# Mutating a minibinder against a halobacterial TATA-box-binding protein

TATA-box-binding protein recognizes promoter DNA and helps start transcription. The target here was a version from Halobacteria, possibly a single domain of it.

The site was a broad face of beta strands, rich in valines and flanked by loops bearing aromatic and acidic side chains. The 63-residue minibinder lay across it with two helices joined by an acidic loop. Every structure and binding effect described here was computed, not measured.

Target sequence: MTDVELANIVGILDFHRELNLEAVAELLESSSVVSEVNYSPEENHWLQTRFRFNEGSKYVAFYRSGTCALVGCSSFEQLNQLVELVENAMEPVIRDTPSLDIKNLVCVGELSQKLNLTHLAIAAGLEHVEYEPEQFPGLIYRGNESDPVFLVFASGKVVITGATSRKEANQSFQDFTEKLVELGLRD

Starting binder: MRRRRRARRQRRRLLRLARESVRPVVESDDDDDDDDDDEELGIDPEVVREVYDVLAAAIRRAR

Computed backbone of the complex, before any changes:
Amino acid sequence: MTDVELANIVGILDFHRELNLEAVAELLESSSVVSEVNYSPEENHWLQTRFRFNEGSKYVAFYRSGTCALVGCSSFEQLNQLVELVENAMEPVIRDTPSLDIKNLVCVGELSQKLNLTHLAIAAGLEHVEYEPEQFPGLIYRGNESDPVFLVFASGKVVITGATSRKEANQSFQDFTEKLVELGLRD
Amino acid sequence: MRRRRRARRQRRRLLRLARESVRPVVESDDDDDDDDDDEELGIDPEVVREVYDVLAAAIRRAR
């Protein structure tokens, strides 16, 4: 049993004050670490930006309420580096230390064996499963509404989304693996 | 024609999953574009697209 691999982290950085998005846009347009700034308040109420990051960029959306969404990092090390870039660029408007909250992880796990998805759909209960292989090759498994969602493939790979910590994602993957054993679908 | 219909259905399922994955960040269930005075902001399609692209890439690797 191996840990899941992180593929994406959605975080919210809270500046603990309201933001004037026009002023933030002007500030970030002058920043050497920001490659794109788009504020079209007639179309939407958030400020869209991209921060230079390694060989590419990362999307950061700012909200008038005083938060920004950070998406696209595939490790907490990357996320912490991006947070530092955003905090440095936003320094003129920071009054209190911003706080980071993790809102979603997308993870990949491997069961290391192939699965019969039709048998899984029947055994897990049709109220928990969406499986229409003519439309989507994976099986979508949902436990409770608050649980992570699993996209399960016949290869034995799974995509797990909805967890808010690596520990939760790993535990959910272990629980799912154990359920497959209980159902006779895995060794 | 059948390929286009399958691709549209797959895209629609992935978009739904991407929106669900970012619901704590974006405006939720009501839909839609005319909800400007909520403290939790409306759906940012670029946040959804970033998650969609990650899901799509992860799914290609998972097949």

Each step mutated the parent, meaning the best binder so far, and was compared with it.

## Step 1: Pro24Ser + Asp44Tyr + Val54Glu + Ala58Pro

Binder Pro24 rested on target Lys103, and Asp44 hydrogen-bonded to target Trp46 and Tyr59. In the second helix, Val54 sat against the target's Ala7, Asn8 and Val106, while Ala58 grazed its Val108 and Val159.

Predicted binding was weaker, and the variant could not be placed reliably. Lost hydrogen bonds, a charge on a greasy surface and a proline within a helix are all plausible causes.

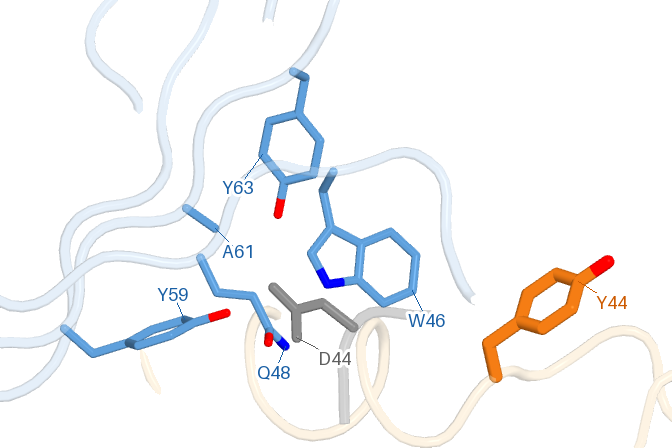
Asp44Tyr overlaid on the parent's pose near target Trp46 and Tyr59, with the old side chain gray, the new one orange and target residues blue. Throughout, dashed lines are the polar contacts of just the one model drawn; the discussion ignores those that don't recur across predictions.

## Step 2: Gln10Met + Val47Trp + Glu50Trp

Gln10 touched target Phe136. Val47 and Glu50 shared target Val71, with the valine also meeting target Tyr59 and the glutamate forming a salt bridge to target Arg50.

This variant was inferior by the score and had no trustworthy pose. Two tryptophans a turn apart may have been too bulky for the sheet.

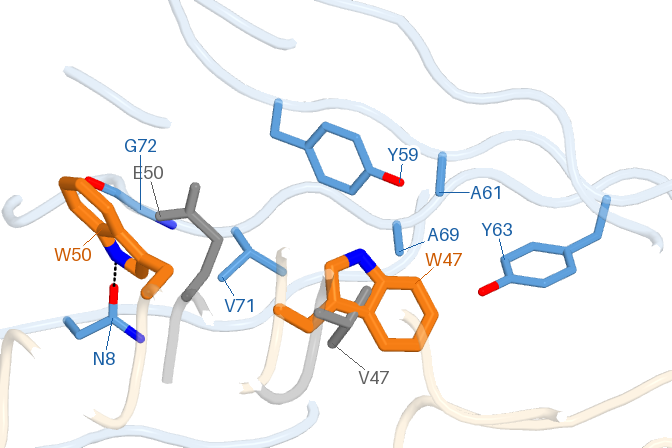
Val47Trp and Glu50Trp beside target Asn8, Tyr59 and Val71.

## Step 3: Arg9Ala + Glu50Asn

Arg9 leaned on target Gln135, and Glu50 still paired with target Arg50.

The modelled interaction got stronger, and both mutations were kept. Ala9 retained the Gln135 contact. Asn50 stayed on target Val71 and exchanged the salt bridge for a hydrogen bond to target Asn8. A short amide may suit that spot, though either mutation could explain the gain.

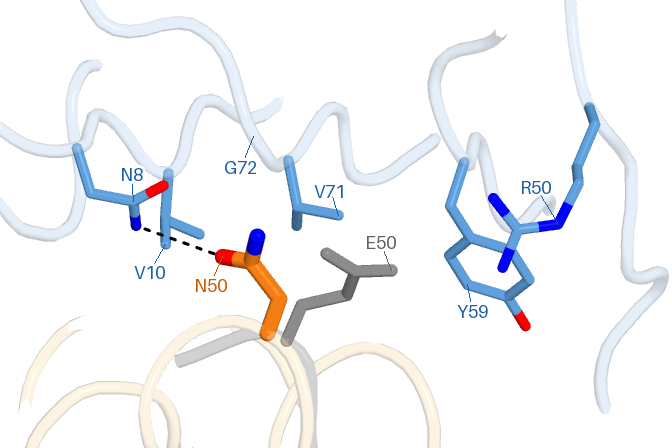
Glu50Asn among target Asn8, Arg50 and Val71.

## Step 4: Ile59Val

The binder's Ile59 nestled against a hydrophobic cluster on the target: Phe136, Leu151 and Phe153.

Valine proved superior by the score and was carried forward. It kept both phenylalanines but no longer reached Leu151. Perhaps the smaller side chain let the helix settle more comfortably, since no new contact accounted for the improvement.

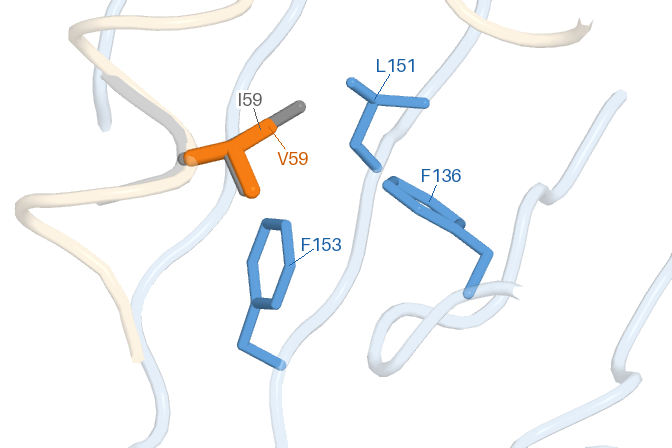
Ile59Val facing target Phe136, Leu151 and Phe153.

## Step 5: Glu39Arg + Glu40Phe + Leu55Asn + Ala62Leu

Neither loop glutamate had a lasting contact. Leu55 lay on target Val106 and Thr161, while Ala62 met target Phe153 and Lys157 and made a backbone hydrogen bond to target Ser155.

Predicted binding was far weaker. Phe40 reached target His45, Trp46 and Tyr63, but Asn55 lost Thr161, and Leu62 traded Phe153 and Ser155 for target Val108. Binder Ala58 and Arg61 also lost contacts. A polar residue at 55 and extra bulk at 62 may have unseated the helix end.

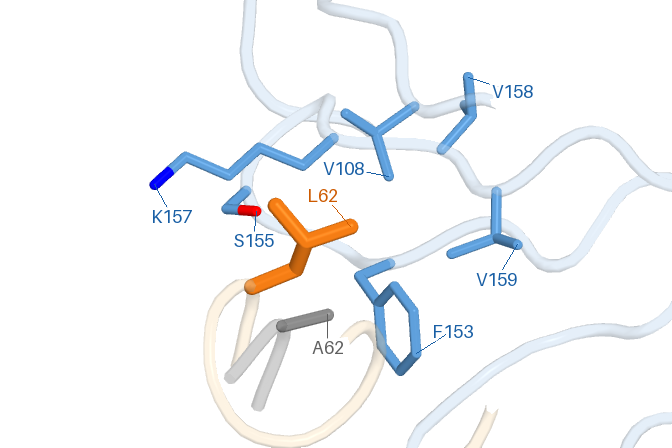
Ala62Leu near target Val108, Phe153, Ser155 and Lys157.

## Step 6: Ser21Thr + Val54Met

Ser21 touched target Asn104 and hydrogen-bonded to target Thr161. Val54 covered the target's Ala7, Asn8 and Val106.

The pair weakened the modelled interaction. Thr21 lacked the hydrogen bond, and Met54 held only Asn8. Flexible methionine may fit this shallow patch less well than compact valine, but the two effects could not be separated.

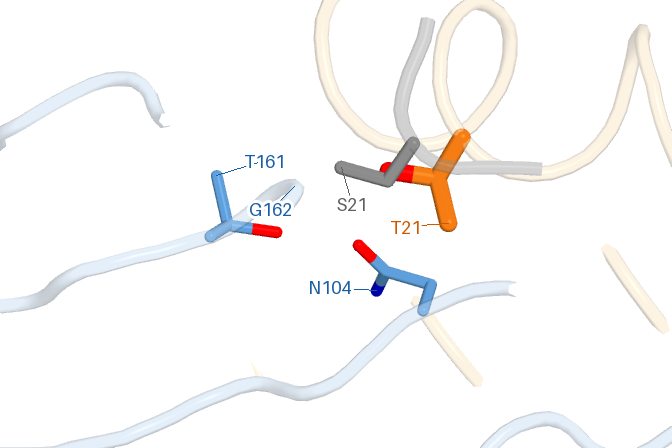
Ser21Thr next to target Asn104, Thr161 and Gly162.

## Step 7: Arg6Tyr + Leu55Tyr + Ala62Gly + Arg63Ala

Arg6 lay along target Glu134 and Gln135, and Arg63 on target Pro137. Leu55 and Ala62 sat as before, by target Val106 and Phe153 respectively.

By the score, the result was inferior. Both tyrosines added contacts, including a hydrogen bond from Tyr55 to target Thr161. However, Gly62 lost its side-chain packing, binder Leu17 left target Leu151, and binder Ala58 left target Val159. The large rings may have displaced their neighbors.

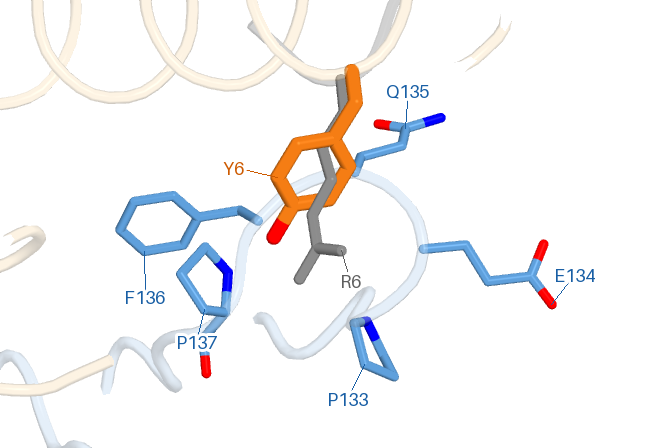
Arg6Tyr along the target loop from Pro133 to Pro137.

## Step 8: Arg6Ser + Glu40Gln

Arg6 rested on target Glu134 and Gln135, whereas Glu40 had no regular partner.

Predicted binding was about the same, so the parent stayed. Ser6 hydrogen-bonded to the backbone of Glu134, possibly offsetting the lost packing, and Gln40 remained free.

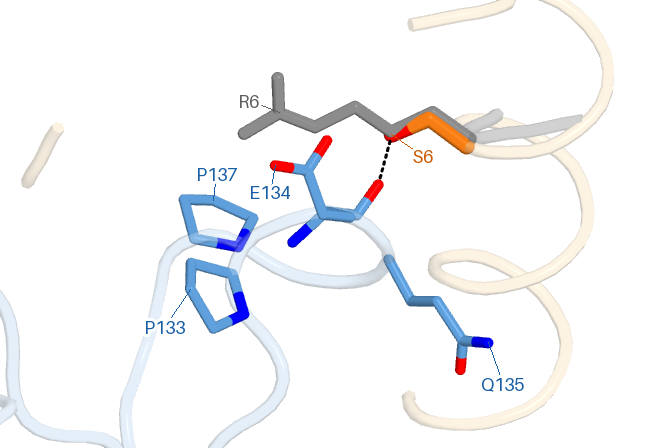
Arg6Ser beside target Pro133, Glu134 and Gln135.

## Step 9: Arg16Lys + Asp44Glu + Val47Phe

Arg16 formed a salt bridge with target Glu130, close to target Arg142. Asp44 bonded to target Trp46 and Tyr59, and Val47 fitted against that tyrosine and target Val71.

The modelled interaction became much weaker, leaving no dependable pose. Both charge-preserving swaps altered reach, which can matter for polar bonds. As in step 2, an aromatic ring at 47 may also have crowded the sheet.

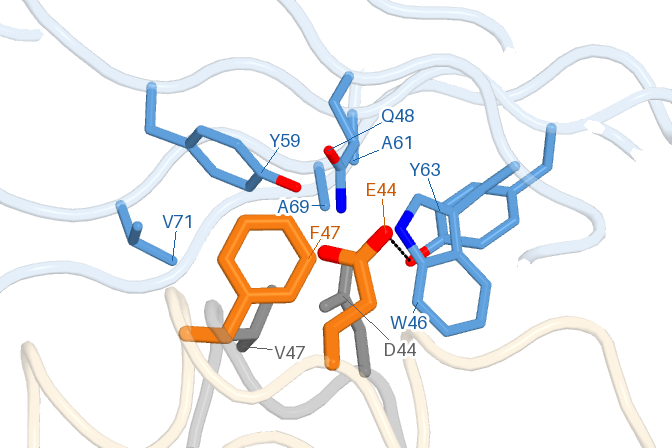
Val47Phe and Asp44Glu near target Trp46, Tyr59 and Val71.

## Step 10: Glu39Arg + Val59Ala

Glu39 had no steady partner, and binder Val59 contacted target Phe136 and Phe153.

The score could hardly separate variant from parent, and the parent was retained. Arg39 found no partner either, while Ala59 still reached both rings, suggesting that this position needs little bulk.

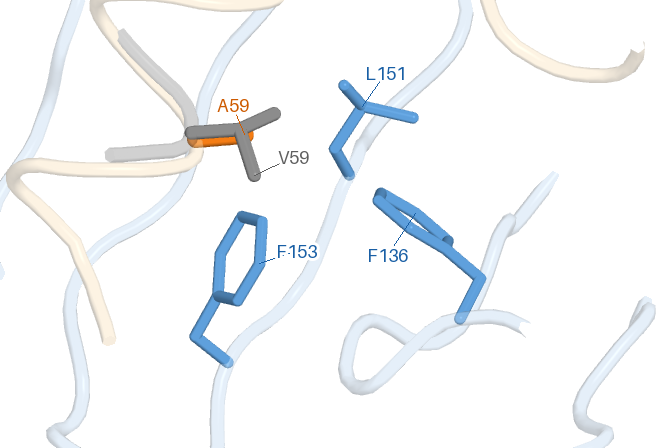
Val59Ala opposite target Phe136, Leu151 and Phe153.

## Step 11: Leu17Ile + Ser21Thr + Ala58Leu

Leu17 sat on target Leu151, Ser21 by target Asn104 and Thr161, and Ala58 on target Val159.

Predicted binding grew stronger, making this the new parent. Ile17 shifted to target Ile140. Thr21 kept the Thr161 hydrogen bond and packed against target Val149 and Gly162, while Leu58 spanned target Val108 and Val159. Fuller hydrophobic coverage probably outweighed contacts lost by binder Val54 and Arg61. Ser21Thr had also featured in step 6, so its value may depend on its companions.

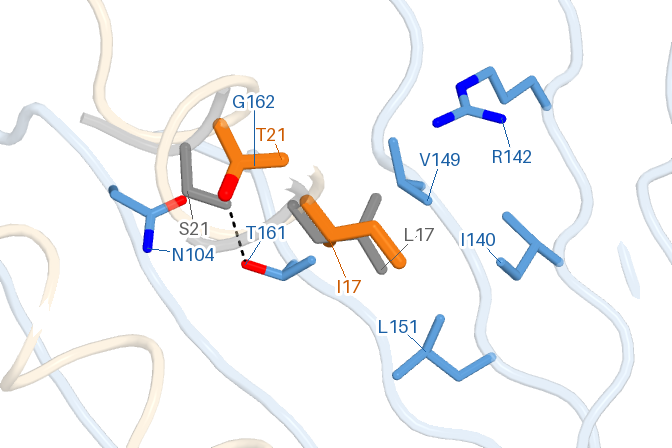
Ser21Thr and Leu17Ile over target Ile140, Val149, Leu151 and Thr161.

## Step 12: Arg13Gly

Arg13 made salt bridges to target Glu130 and Glu132, hydrogen-bonded to target Gln135 and lay against target Phe136.

With glycine, the modelled interaction got weaker, and all those contacts vanished. Arginine's long stem and positive tip appear well matched to this acidic, aromatic stretch, and glycine may also have loosened the helix.

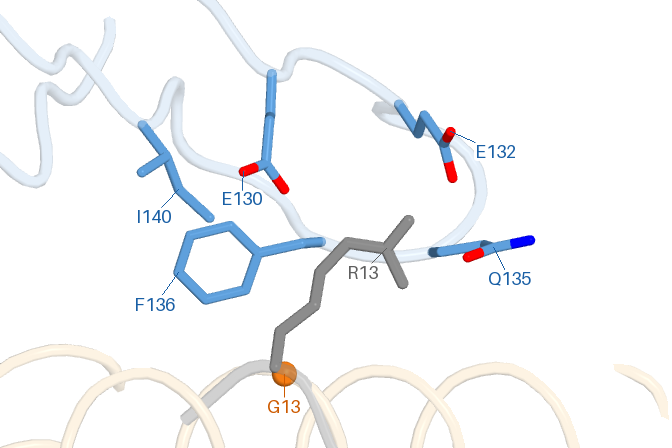
Arg13Gly near target Glu130, Glu132, Gln135 and Phe136.

## Step 13: Met1Leu + Ile43Pro + Arg63Ala

None of these three residues consistently touched the target in the current parent.

Predicted binding barely moved, and the mutations were set aside. Pro43 brushed target Trp46 and Ala63 met target Pro137, apparently to little effect.

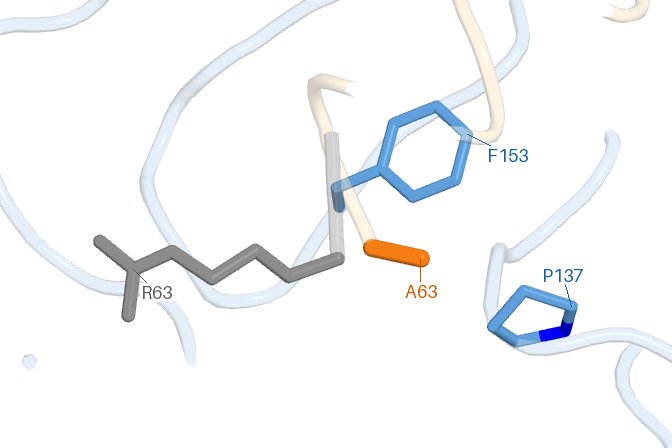
Arg63Ala beside target Pro137 and Phe153.

## Step 14: Gln10Ile + Pro24Asp + Ile43Pro + Arg63Ala

Gln10 lay on target Phe136 and Pro24 just reached target Lys103, while Ile43 and Arg63 were free.

This combination was superior by the score and became the parent. Ile10 covered both Phe136 and target Pro137, which Ala63 also touched. Asp24 and Pro43 had no steady partners. Binder Ile17 gained target Val149, although Ala62 lost its bond to target Ser155.

Since Ile43Pro and Arg63Ala had shown little effect in step 13, the likelier sources were Gln10Ile, with its hydrophobic packing, or Pro24Asp, which removed a helical proline.

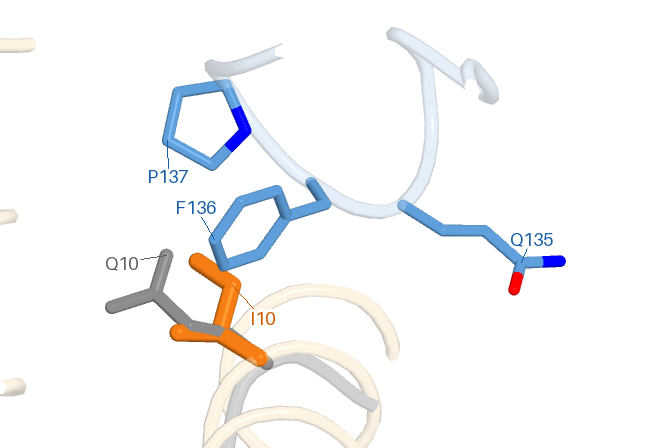
Gln10Ile against target Gln135, Phe136 and Pro137.

## Step 15: Asp30Gly + Pro45Ser

Asp30 had no stable contact, and Pro45 rested on target Trp46 at the start of the second helix.

The modelled interaction was essentially unchanged, and the parent stood. Ser45 only skimmed the tryptophan, so that packing may contribute little.

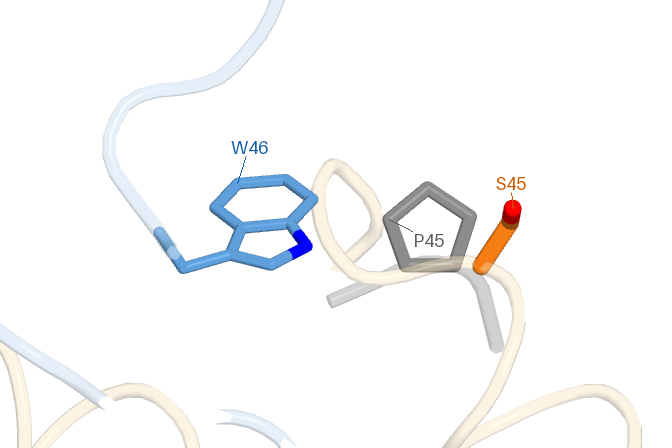
Pro45Ser next to target Trp46.

## Step 16: Met1Leu

The binder's first residue lay clear of the target.

Leucine left the score about level and was not kept. It found no partner, and a new hydrogen bond from binder Glu27 to the backbone of target Arg64 brought no evident benefit.

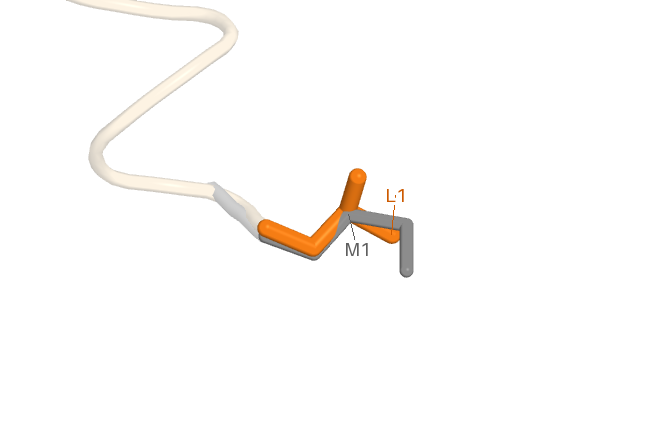
Met1Leu, with no target residue near enough to draw.

## Step 17: Ser28Leu + Asp37Ser

Both residues belonged to the binder's long loop and lacked steady contacts.

Predicted binding matched the parent's closely, and neither mutation was adopted. The replacements stayed unengaged too, as might be expected away from the interface.

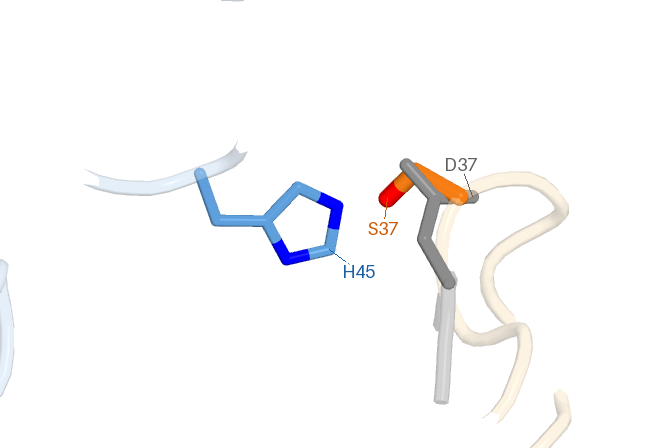
Asp37Ser near target His45.

## The final design

The best binder came from step 14 and carried Arg9Ala + Gln10Ile + Leu17Ile + Ser21Thr + Pro24Asp + Ile43Pro + Glu50Asn + Ala58Leu + Ile59Val + Arg63Ala. Its predicted binding was far stronger than the starting design's, with a confidently modelled interface.

Final binder: MRRRRRARAIRRRLLRIARETVRDVVESDDDDDDDDDDEELGPDPEVVRNVYDVLAALVRRAA

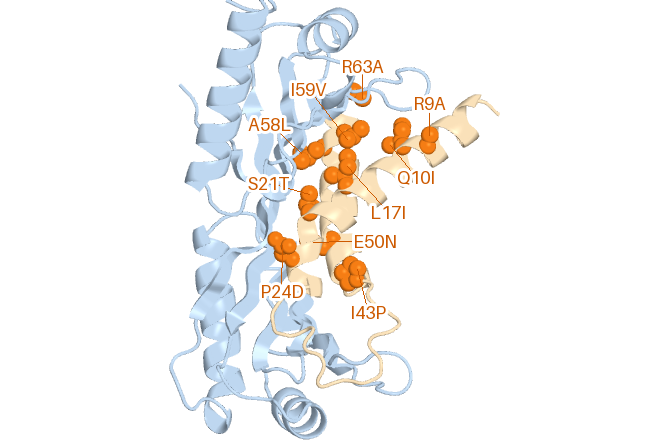
The final complex, with the target pale blue, the binder pale orange and side chains that differ from the start as orange spheres.

## What this target wants

On the first helix, the predictions favored arginine at binder position 13, facing target Glu130 and Glu132, the clearest single requirement. Binder Arg16 and Glu20 supplied further salt bridges, to target Glu130 and Arg142. The best design also placed isoleucine at 10 against target Phe136, isoleucine at 17 on target Ile140, and threonine at 21 on target Thr161.

Around the second helix, they favored aspartate at 44 by target Trp46 and Tyr59, and asparagine at 50 by target Asn8. The hydrophobic sheet suited aliphatic side chains: valines at 47 and 54, leucines at 55 and 58, and small residues at 59 and 62 beside target Phe153. Most of these preferences were inferred from combined mutations.

The predictions argued against glycine at 13 and, more tentatively, aromatics at 47, 50 or 55, polar replacements at 54 or 55, proline at 58, and changes at 44 or 62. Mutations confined to the termini and the long loop offered little.